# Editing a Nanobody Against the MCM AAA-Lid Domain

The target is the MCM AAA-lid domain-containing protein from Tetrapoda.

Target sequence: MSATARKRKEELAQALKKLIQSKGKTPALKYQQLFEDLRAQSDSAITKDMFDEALHALADEDYLTVTGKTVRLL

Starting nanobody, numbered sequentially from its first residue: QVQLQESGGGLVQAGGSLRLSCAASGRTRIIYAMGWFRQAPGKEREFVAAIDWDGSSTKYVDSVKGRFTISRDNSKNTVYLEMNSLKPEDTAVYYCGAAGIGAWDNPSPSSIFYWGQGTQVTVSS

Co-folded model of the target and the binder:
Amino acid sequence: MSATARKRKEELAQALKKLIQSKGKTPALKYQQLFEDLRAQSDSAITKDMFDEALHALADEDYLTVTGKTVRLL
Amino acid sequence: QVQLQESGGGLVQAGGSLRLSCAASGRTRIIYAMGWFRQAPGKEREFVAAIDWDGSSTKYVDSVKGRFTISRDNSKNTVYLEMNSLKPEDTAVYYCGAAGIGAWDNPSPSSIFYWGQGTQVTVSS
């Protein structure tokens, strides 16, 4: 993976984190709605693979968990 | 983060059966689906079967339909591949893989977050 691709993935994870934070104290969020919201605010096309990588990065930080199609903040 | 441990491979005669197991441990909080891929010598790793997080949906490559059954036991974080009516062309290293929800529609090796070490299945004629 190139340095540019790694930087873009890190930026997407941070953008997703900010999006989740903007939803206030909502304890459970829907995967599809988060995906659509992130895609709508981005200048670039966001694929589900890219979104999953961003979720995975945040889960590795213990920021969230995903059960089925529900995303929960930890 | 997540470790996948395969077991159950071995040598079997054509027409025989084997049951593979894949136990997941660690931080499994992002895993939506688990499944099996296989790689024969000189070939690319190919999809075999997958099962979703609660076991309600399964997918198979056409060449194994009716012969292989994927299942899961969520109390043990374990996925199984029951292989019946084995053929010499099923000979391969079988890898367990784990992925997020985005990969479910079209599972491919590039969409897998975690891989097991592989277990050899050899079917003799």

Every structure and every binding outcome described here was computed, and none was measured in a laboratory.

## Y32F

After Y32F, the binder was predicted to bind tighter than the starting design, which had served as the current lead. The edit was carried forward.

Position 32 sits in CDR1. Tyr32 had rested on the target's Gly68 and Lys69. Phe32, which differs only by lacking the hydroxyl, lay against the target's His56 instead. Nearby, the binder's Ile31 gained a backbone-to-backbone hydrogen bond with the target's Val66, and Phe113 in CDR3 reached the target's Glu53. A likely reason is that the less polar ring was better suited to stacking or packing beside His56 than to staying near the loop. Because this edit was made alone, the predicted gain belongs to it.

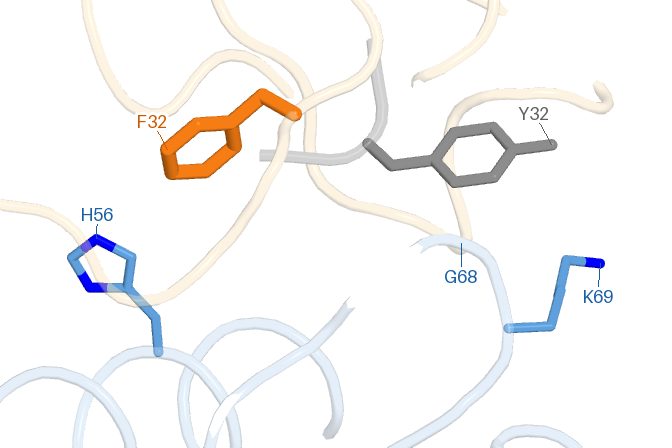
Close-up of Y32F, with the old side chain in gray, the new one in orange and the target's His56, Gly68 and Lys69 in blue. These views use one predicted model apiece and draw its polar contacts as dashes; some don't hold up in repeat predictions, and the text doesn't count them.

## I31L + G102M + S111H

Binding affinity following I31L + G102M + S111H was predicted to be far lower than that of the current lead, so the mutant was dropped.

In the lead, Ile31 (CDR1) shared a backbone-to-backbone hydrogen bond with the target's Val66. Gly102 (CDR3) used its backbone to hydrogen-bond with the target's Tyr31 and Asp52, and Ser111 (CDR3) hydrogen-bonded with the target's Asp49. The model gave no dependable placement for the mutant, so the fate of these contacts is unknown. One possible reason is size: methionine put a long side chain where glycine had none. With three edits made together, however, the blame cannot be assigned.

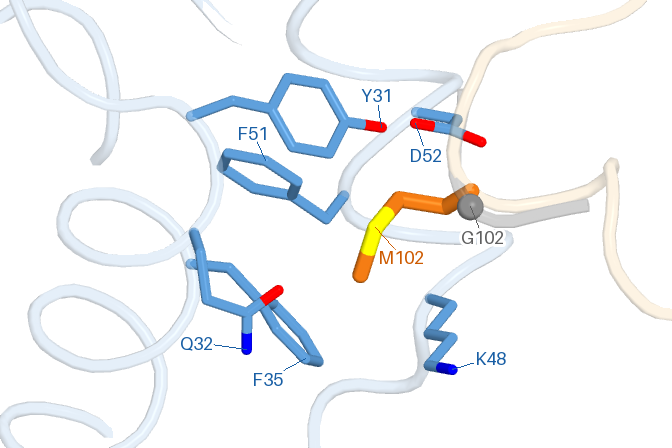
Close-up of G102M, with the target's Tyr31, Lys48, Phe51 and Asp52 among the residues drawn.

## I31V + A33Y + I101P

I31V + A33Y + I101P was predicted to strengthen binding to the target greatly, and the mutant became the current lead.

Val31 (CDR1) kept the backbone pairing with the target's Val66 and also rested on Thr67. At position 33, also in CDR1, alanine had made no steady contact, while Tyr33 lightly touched the target's Gly68 and Lys69. In CDR3, Pro101 stayed against the target's Tyr31, Val66 and Lys69, as Ile101 had, but the backbone hydrogen bond from position 101 to Asp52 was gone. The added contacts around the 66–69 stretch may have outweighed that loss. Which of the three edits mattered most cannot be told from this mutant.

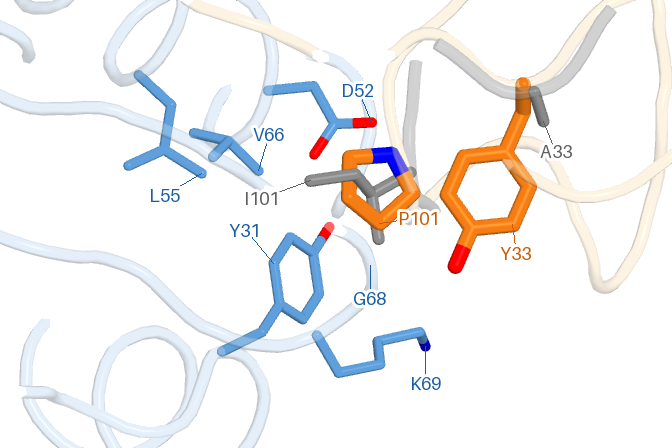
Close-up of I101P and A33Y, with the target's Tyr31, Asp52, Leu55, Val66, Gly68 and Lys69.

## D52S + A99F + N106S

After D52S + A99F + N106S, the binder was predicted to bind tighter than the current lead, and all three edits were carried forward.

The contacts do not explain this. Position 52 is in CDR2, and 99 and 106 are in CDR3; none of them steadily touched the target before or after the change. Some contacts elsewhere even disappeared: Val31 no longer rested on the target's Thr67, Pro101 no longer touched Val66, and the binder's Asp105 lost its salt bridge with Lys48. An effect within the binder itself is conceivable, but nothing here shows one, and the three edits were not separated.

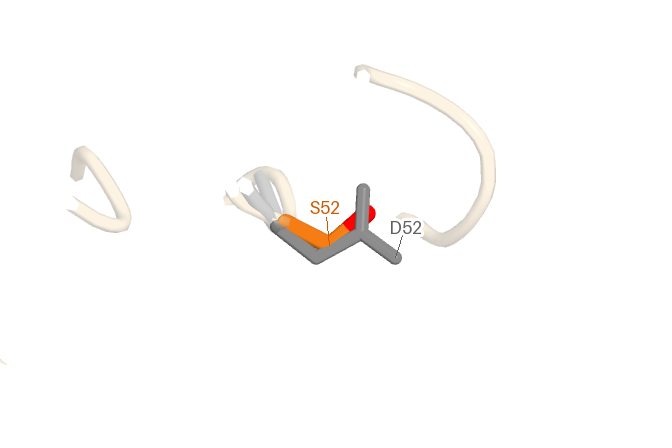
Close-up of D52S, where no target residue lies close enough to be drawn.

## G102E

Binding affinity following G102E was predicted to be far lower than that of the current lead, and the edit was not kept.

Gly102 sits in CDR3, where its backbone hydrogen-bonded with the target's Tyr31 and Asp52. The model found no reliable placement for the Glu102 mutant, so no new contacts can be described. Glutamate brought both bulk and negative charge to a spot beside an aspartate, and either could plausibly have been unwelcome. As a single edit, this result does isolate the effect of replacing Gly102 with glutamate.

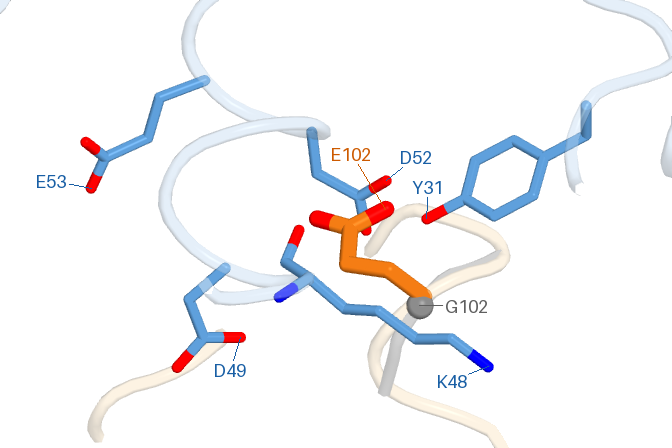
Close-up of G102E, with the mutant laid onto the earlier design's pose beside the target's Tyr31, Lys48, Asp49, Asp52 and Glu53.

## R29L + I30F + F113W

R29L + I30F + F113W was predicted to weaken binding to the target greatly, so the current lead stayed in place.

Arg29 (CDR1) had formed a salt bridge with the target's Asp62 and covered Ala59, Thr65 and Leu74. Leu29 still touched Asp62 and Thr65 and kept the backbone pairing with Val66, but having no charge, it could not form the salt bridge. Next to it, Phe30 exchanged Ile30's contact with Ala59 for one with Leu55. In CDR3, Trp113 kept the target's Asp52 and His56 but lost Glu53. Phe32's contact with His56 and Ser111's hydrogen bond to Asp49 also vanished. The lost charge pair is a reasonable suspect, though the other two edits may have contributed.

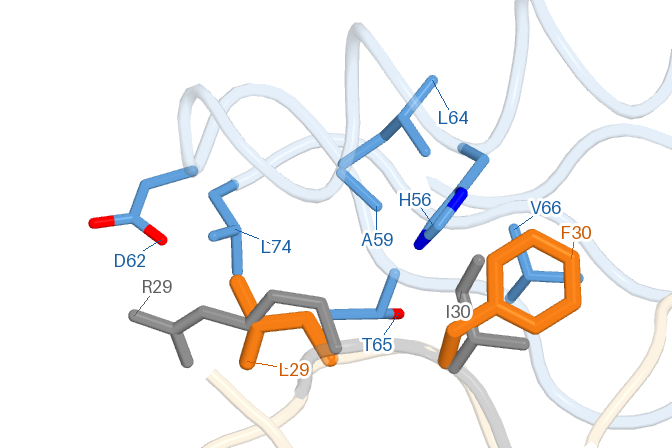
Close-up of R29L and I30F, with the target's His56, Ala59, Asp62, Leu64, Thr65, Val66 and Leu74.

## Y33F + S110T + S111P

After Y33F + S110T + S111P, the binder was predicted to bind more loosely than the current lead, and the mutant was set aside.

Phe33 (CDR1) kept only a light touch on the target's Gly68, losing the one Tyr33 had on Lys69. In CDR3, Thr110 brushed Asp49 much as Ser110 had. Pro111 rested on the target's Asp49 and Glu53 but gave up Ser111's hydrogen bond to Asp49, since proline's side chain has no polar group to offer. Other contacts were gained: Ala103's backbone hydrogen-bonded with Asp52, and Asp105 formed salt bridges with Lys48 and Lys69. These did not rescue the prediction, and the edits' separate effects remain unknown.

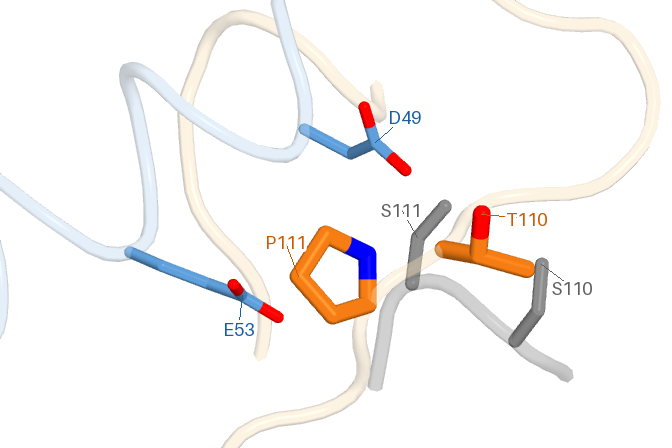
Close-up of S111P and S110T, with the target's Asp49 and Glu53.

## F32T + W53S + G102N

Binding affinity following F32T + W53S + G102N was predicted to be far lower than that of the current lead, which was kept.

The edits touched three parts of the interface. Phe32 (CDR1) had lain against the target's His56, Trp53 (CDR2) had covered Thr67 and Gly68, and Gly102 (CDR3) had hydrogen-bonded through its backbone with Tyr31 and Asp52. The mutant could not be placed with confidence. Replacing two large aromatic side chains with small polar ones probably removed contact surface, but asparagine at 102 was a further change, so no single edit can be held responsible.

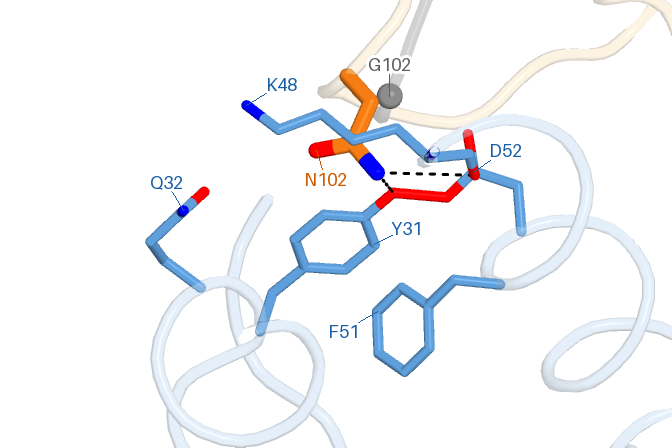
Close-up of G102N, with the target's Tyr31, Gln32, Lys48, Phe51 and Asp52.

## R27A + I30A + S110A

R27A + I30A + S110A was predicted to weaken binding to the target greatly, and none of the edits was carried forward.

Arg27 (CDR1) had formed a salt bridge with the target's Asp62, and Ile30 (CDR1) had rested on His56, Ala59 and Val66. Ser110 (CDR3) had only grazed Asp49. The three alanines made no steady contact at all. The unedited Arg29 also lost its contacts with Ala59 and Thr65 and its backbone pairing with Val66. Alanine is small and uncharged, so it could replace neither arginine's charge nor isoleucine's bulk. The shares of the three edits were not separated.

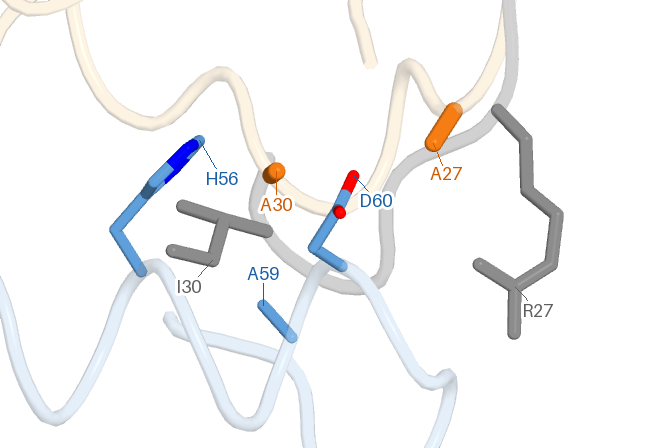
Close-up of I30A and R27A, with the old binder laid onto the new pose beside the target's His56, Ala59 and Asp60.

## F113Y

After F113Y, the binder was predicted to bind much more loosely than the current lead, so Phe113 was retained.

Phe113, in CDR3, had rested on the target's Asp52, Glu53 and His56. Tyr113 kept the first two and used its side chain to hydrogen-bond with the backbone of Glu53, but it lost His56, as did Phe32 in CDR1. The added hydroxyl probably made the side chain too polar for this spot, despite the new hydrogen bond. The edit was made alone, so the predicted loss can be tied to it.

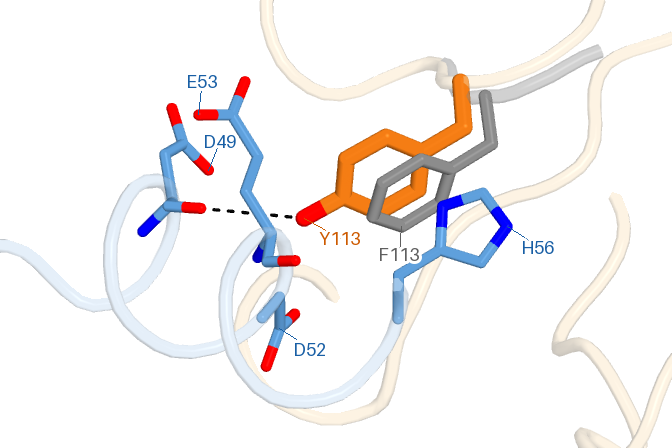
Close-up of F113Y, with the target's Asp49, Asp52, Glu53 and His56.

## G100A

Binding affinity following G100A was predicted to be far lower than that of the current lead, and the edit was rejected.

Gly100 is in CDR3 and had only grazed the target's Asp52. Ala100 rested on that residue more fully, so the contact list alone would not have foretold the loss. Alanine adds just one methyl group, which suggests that there was little spare room here, though the contacts do not prove it. This was a single edit, so its predicted cost is isolated.

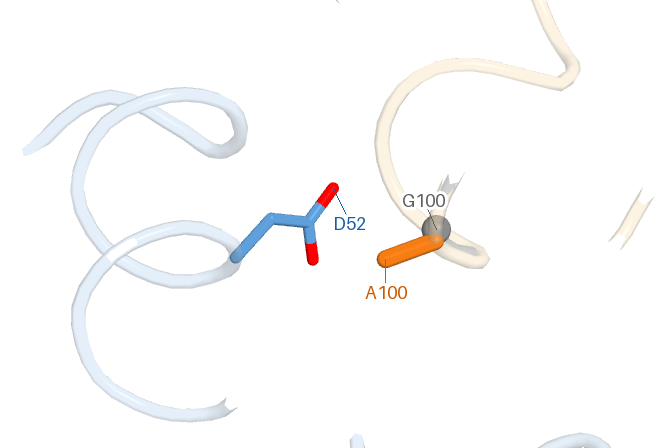
Close-up of G100A, with the target's Asp52.

## V31I + P101G + F113M

V31I + P101G + F113M was predicted to weaken binding to the target greatly, and the current lead was unchanged.

Val31 (CDR1) had paired backbone to backbone with the target's Val66. In CDR3, Pro101 had rested on Tyr31 and Lys69, and Phe113 on Asp52, Glu53 and His56. The model gave no trustworthy placement of the mutant. Glycine has no side chain with which to replace proline's contacts, which may have hurt, but methionine also removed an aromatic ring at 113. The combination does not show which change was decisive.

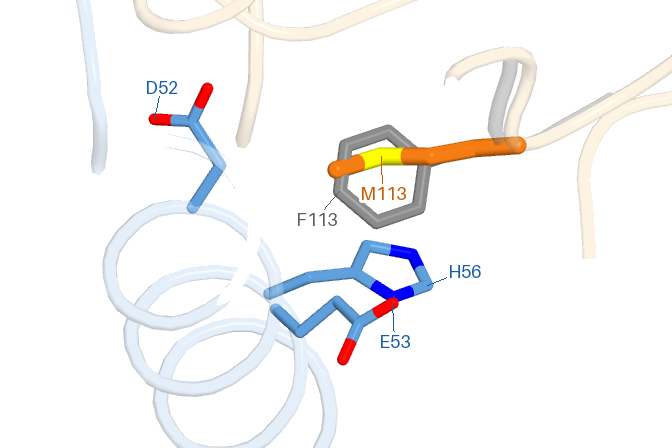
Close-up of F113M, with the target's Asp52, Glu53 and His56.

## R27K + W53S + G102W

After R27K + W53S + G102W, the binder was predicted to bind much more loosely than the current lead, and the mutant was discarded.

Lys27 (CDR1) preserved the positive charge that Arg27 had used in its salt bridge with the target's Asp62. Ser53 (CDR2), however, replaced the tryptophan that had covered Thr67 and Gly68, and Trp102 (CDR3) put a very large side chain where glycine's backbone had bonded with Tyr31 and Asp52. No confident placement emerged. Bulk at 102 is a plausible cause, but the mutant cannot tell us whether lysine at 27 would be tolerated alone.

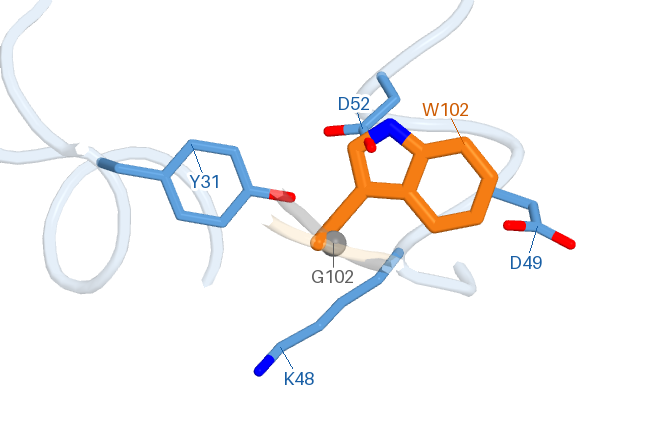
Close-up of G102W, with the mutant laid onto the earlier design's pose beside the target's Tyr31, Lys48, Asp49 and Asp52.

## R27H + V31Q + F113Y

Binding affinity following R27H + V31Q + F113Y was predicted to be far lower than that of the current lead, which remained in place.

In CDR1, His27 made no steady contact, so Arg27's salt bridge with the target's Asp62 was lost. Gln31 kept the backbone pairing with Val66. In CDR3, Tyr113 still rested on Asp52, Glu53 and His56, and its side chain hydrogen-bonded with the backbone of Asp52 and Glu53. Phe32 again lost His56. The missing salt bridge may have contributed, but F113Y had already been predicted to be costly by itself.

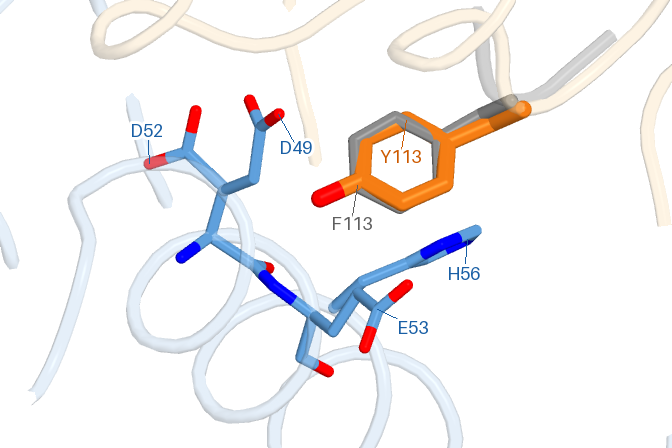
Close-up of F113Y in this mutant, with the target's Asp49, Asp52, Glu53 and His56.

## W53Y + P101I + F113Y

W53Y + P101I + F113Y was predicted to weaken binding to the target greatly, so none of it was kept.

Trp53 (CDR2) had covered the target's Thr67 and Gly68, Pro101 (CDR3) had rested on Tyr31 and Lys69, and Phe113 (CDR3) had touched Asp52, Glu53 and His56. The mutant had no dependable placement. Tyr53 was still aromatic, and Ile101 restored the starting residue, so the hydroxyl at 113, costly when tested alone, is a likely contributor. The effects of the other two edits remain open.

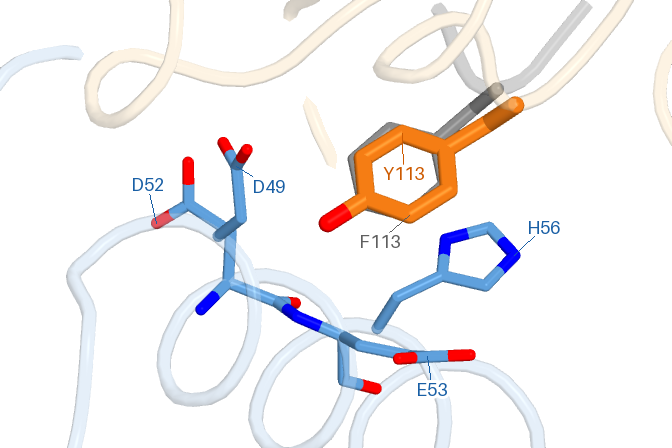
Close-up of F113Y in this mutant, with the target's Asp49, Asp52, Glu53 and His56.

## R27S + V31R + G100N

After R27S + V31R + G100N, the binder was predicted to bind much more loosely than the current lead, and the lead was kept.

Ser27 (CDR1) lacked the charge behind Arg27's salt bridge with the target's Asp62. Arg31 (CDR1) put a long, charged side chain at the position whose backbone had paired with Val66, and Asn100 (CDR3) enlarged a glycine that had grazed Asp52. The model could not place the mutant reliably. Since even alanine at 100 had been predicted to be costly, the larger asparagine probably contributed, alongside whatever the CDR1 edits did.

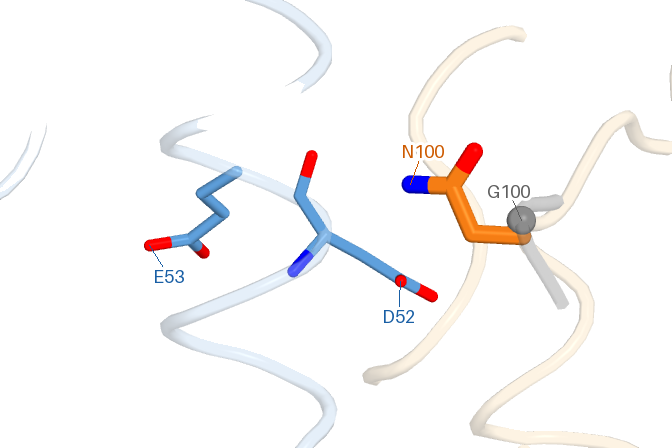
Close-up of G100N, with the mutant laid onto the earlier design's pose beside the target's Asp52 and Glu53.

## P101Y

Binding affinity following P101Y was predicted to be about the same as that of the current lead, so the edit was not carried forward.

Pro101, in CDR3, had rested on the target's Tyr31 and Lys69. Tyr101 kept Tyr31, exchanged Lys69 for Val66 and Gly68, and added two hydrogen bonds: one from its backbone to Asp52 and one from its side chain to the backbone of Gly68. Arg27 also hydrogen-bonded with the backbone of Asp60, and Val31 touched Thr67. Against this, Ser111 lost its hydrogen bond to Asp49. The longer contact list brought no predicted gain, and the contacts do not fully explain why.

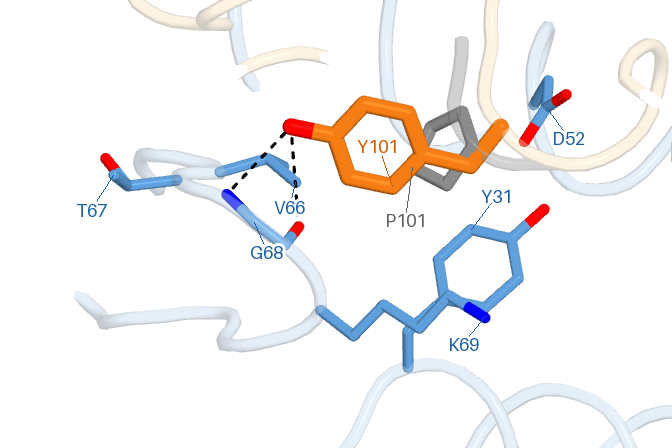
Close-up of P101Y, with the target's Tyr31, Asp52, Val66, Thr67, Gly68 and Lys69.

## R29N + I30L + F113Y

R29N + I30L + F113Y was predicted to weaken binding to the target greatly, and the current lead stood.

Asn29 (CDR1) only grazed the target's Ala59 and Asp62; shorter and uncharged, it could not replace Arg29's salt bridge. Leu30 kept His56 and Ala59 but exchanged Val66 for Asp60. In CDR3, Tyr113 lost Glu53, though its side chain hydrogen-bonded with the backbone of Asp52. Arg27 gained a salt bridge with Asp60, yet Val31 lost its backbone pairing with Val66, and Trp53 lost both Thr67 and Gly68. F113Y was probably part of the cost, with the loss of Arg29 a plausible addition.

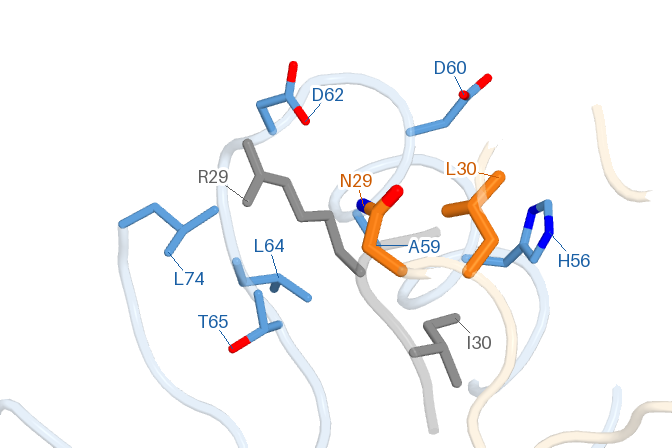
Close-up of R29N and I30L, with the target's His56, Ala59, Asp60, Asp62, Leu64, Thr65 and Leu74.

## The best design

The best design overall was the mutant that followed D52S + A99F + N106S. It combined those edits with Y32F and I31V + A33Y + I101P, and was predicted to bind much more tightly than the starting nanobody.

Final nanobody sequence: QVQLQESGGGLVQAGGSLRLSCAASGRTRIVFYMGWFRQAPGKEREFVAAISWDGSSTKYVDSVKGRFTISRDNSKNTVYLEMNSLKPEDTAVYYCGAFGPGAWDSPSPSSIFYWGQGTQVTVSS

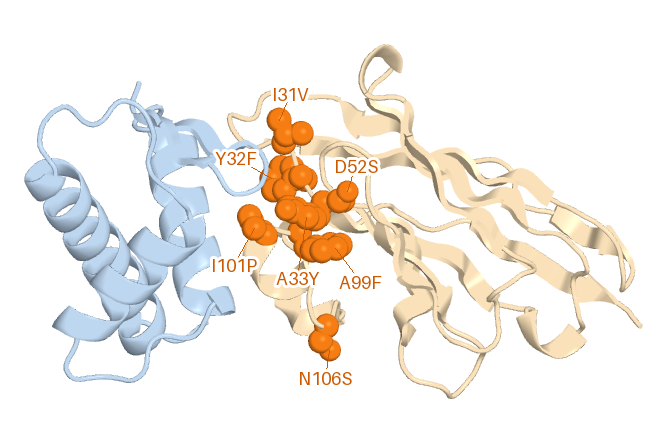
The whole final complex, with the target in pale blue, the binder in pale orange and the side chains that differ from the start shown as orange spheres.

## What this target wants from a binder

The predictions favor a positively charged CDR1 facing the target's Asp62. Arg27 and Arg29 both form salt bridges there, and every mutant that replaced either one was predicted to be much weaker. Those edits always came in combination, so the cost of each is uncertain, and lysine at 27 was never tested alone.

Between these charges and the helix, the predictions favor greasy side chains. Ile30 rests on His56, Ala59 and Val66, and no replacement for it appeared in a successful mutant, though none was tried alone. Phe32 beside His56 has firmer support, because Y32F was predicted to help by itself. At 31, valine came in with a successful group, and its backbone pairs with Val66. Trp53 covers Thr67 and Gly68, and replacing it with serine or tyrosine coincided with large predicted losses, always alongside other edits.

CDR3 needs both small residues and a plain aromatic ring. Gly100 and Gly102 are best left as glycine: G100A and G102E were each predicted to be very costly alone, and larger residues at either position never appeared in a successful mutant. Phe113 is favored against Asp52, Glu53 and His56; tyrosine was predicted to be much worse alone, while tryptophan and methionine failed only in company. Position 101 is more forgiving, as proline and tyrosine were predicted to perform about equally. Ser111 offers a hydrogen bond to Asp49, but its own worth was never isolated.

The main things to avoid are side chains on the two glycines, a hydroxyl on Phe113 and, more tentatively, the loss of CDR1's positive charge. Extra negative charge near Asp49, Asp52 and Glu53 also looks risky. Finally, a longer contact list is not a reliable guide: F113Y and P101Y both gained hydrogen bonds without a predicted improvement, while D52S + A99F + N106S was predicted to help without touching the target at all.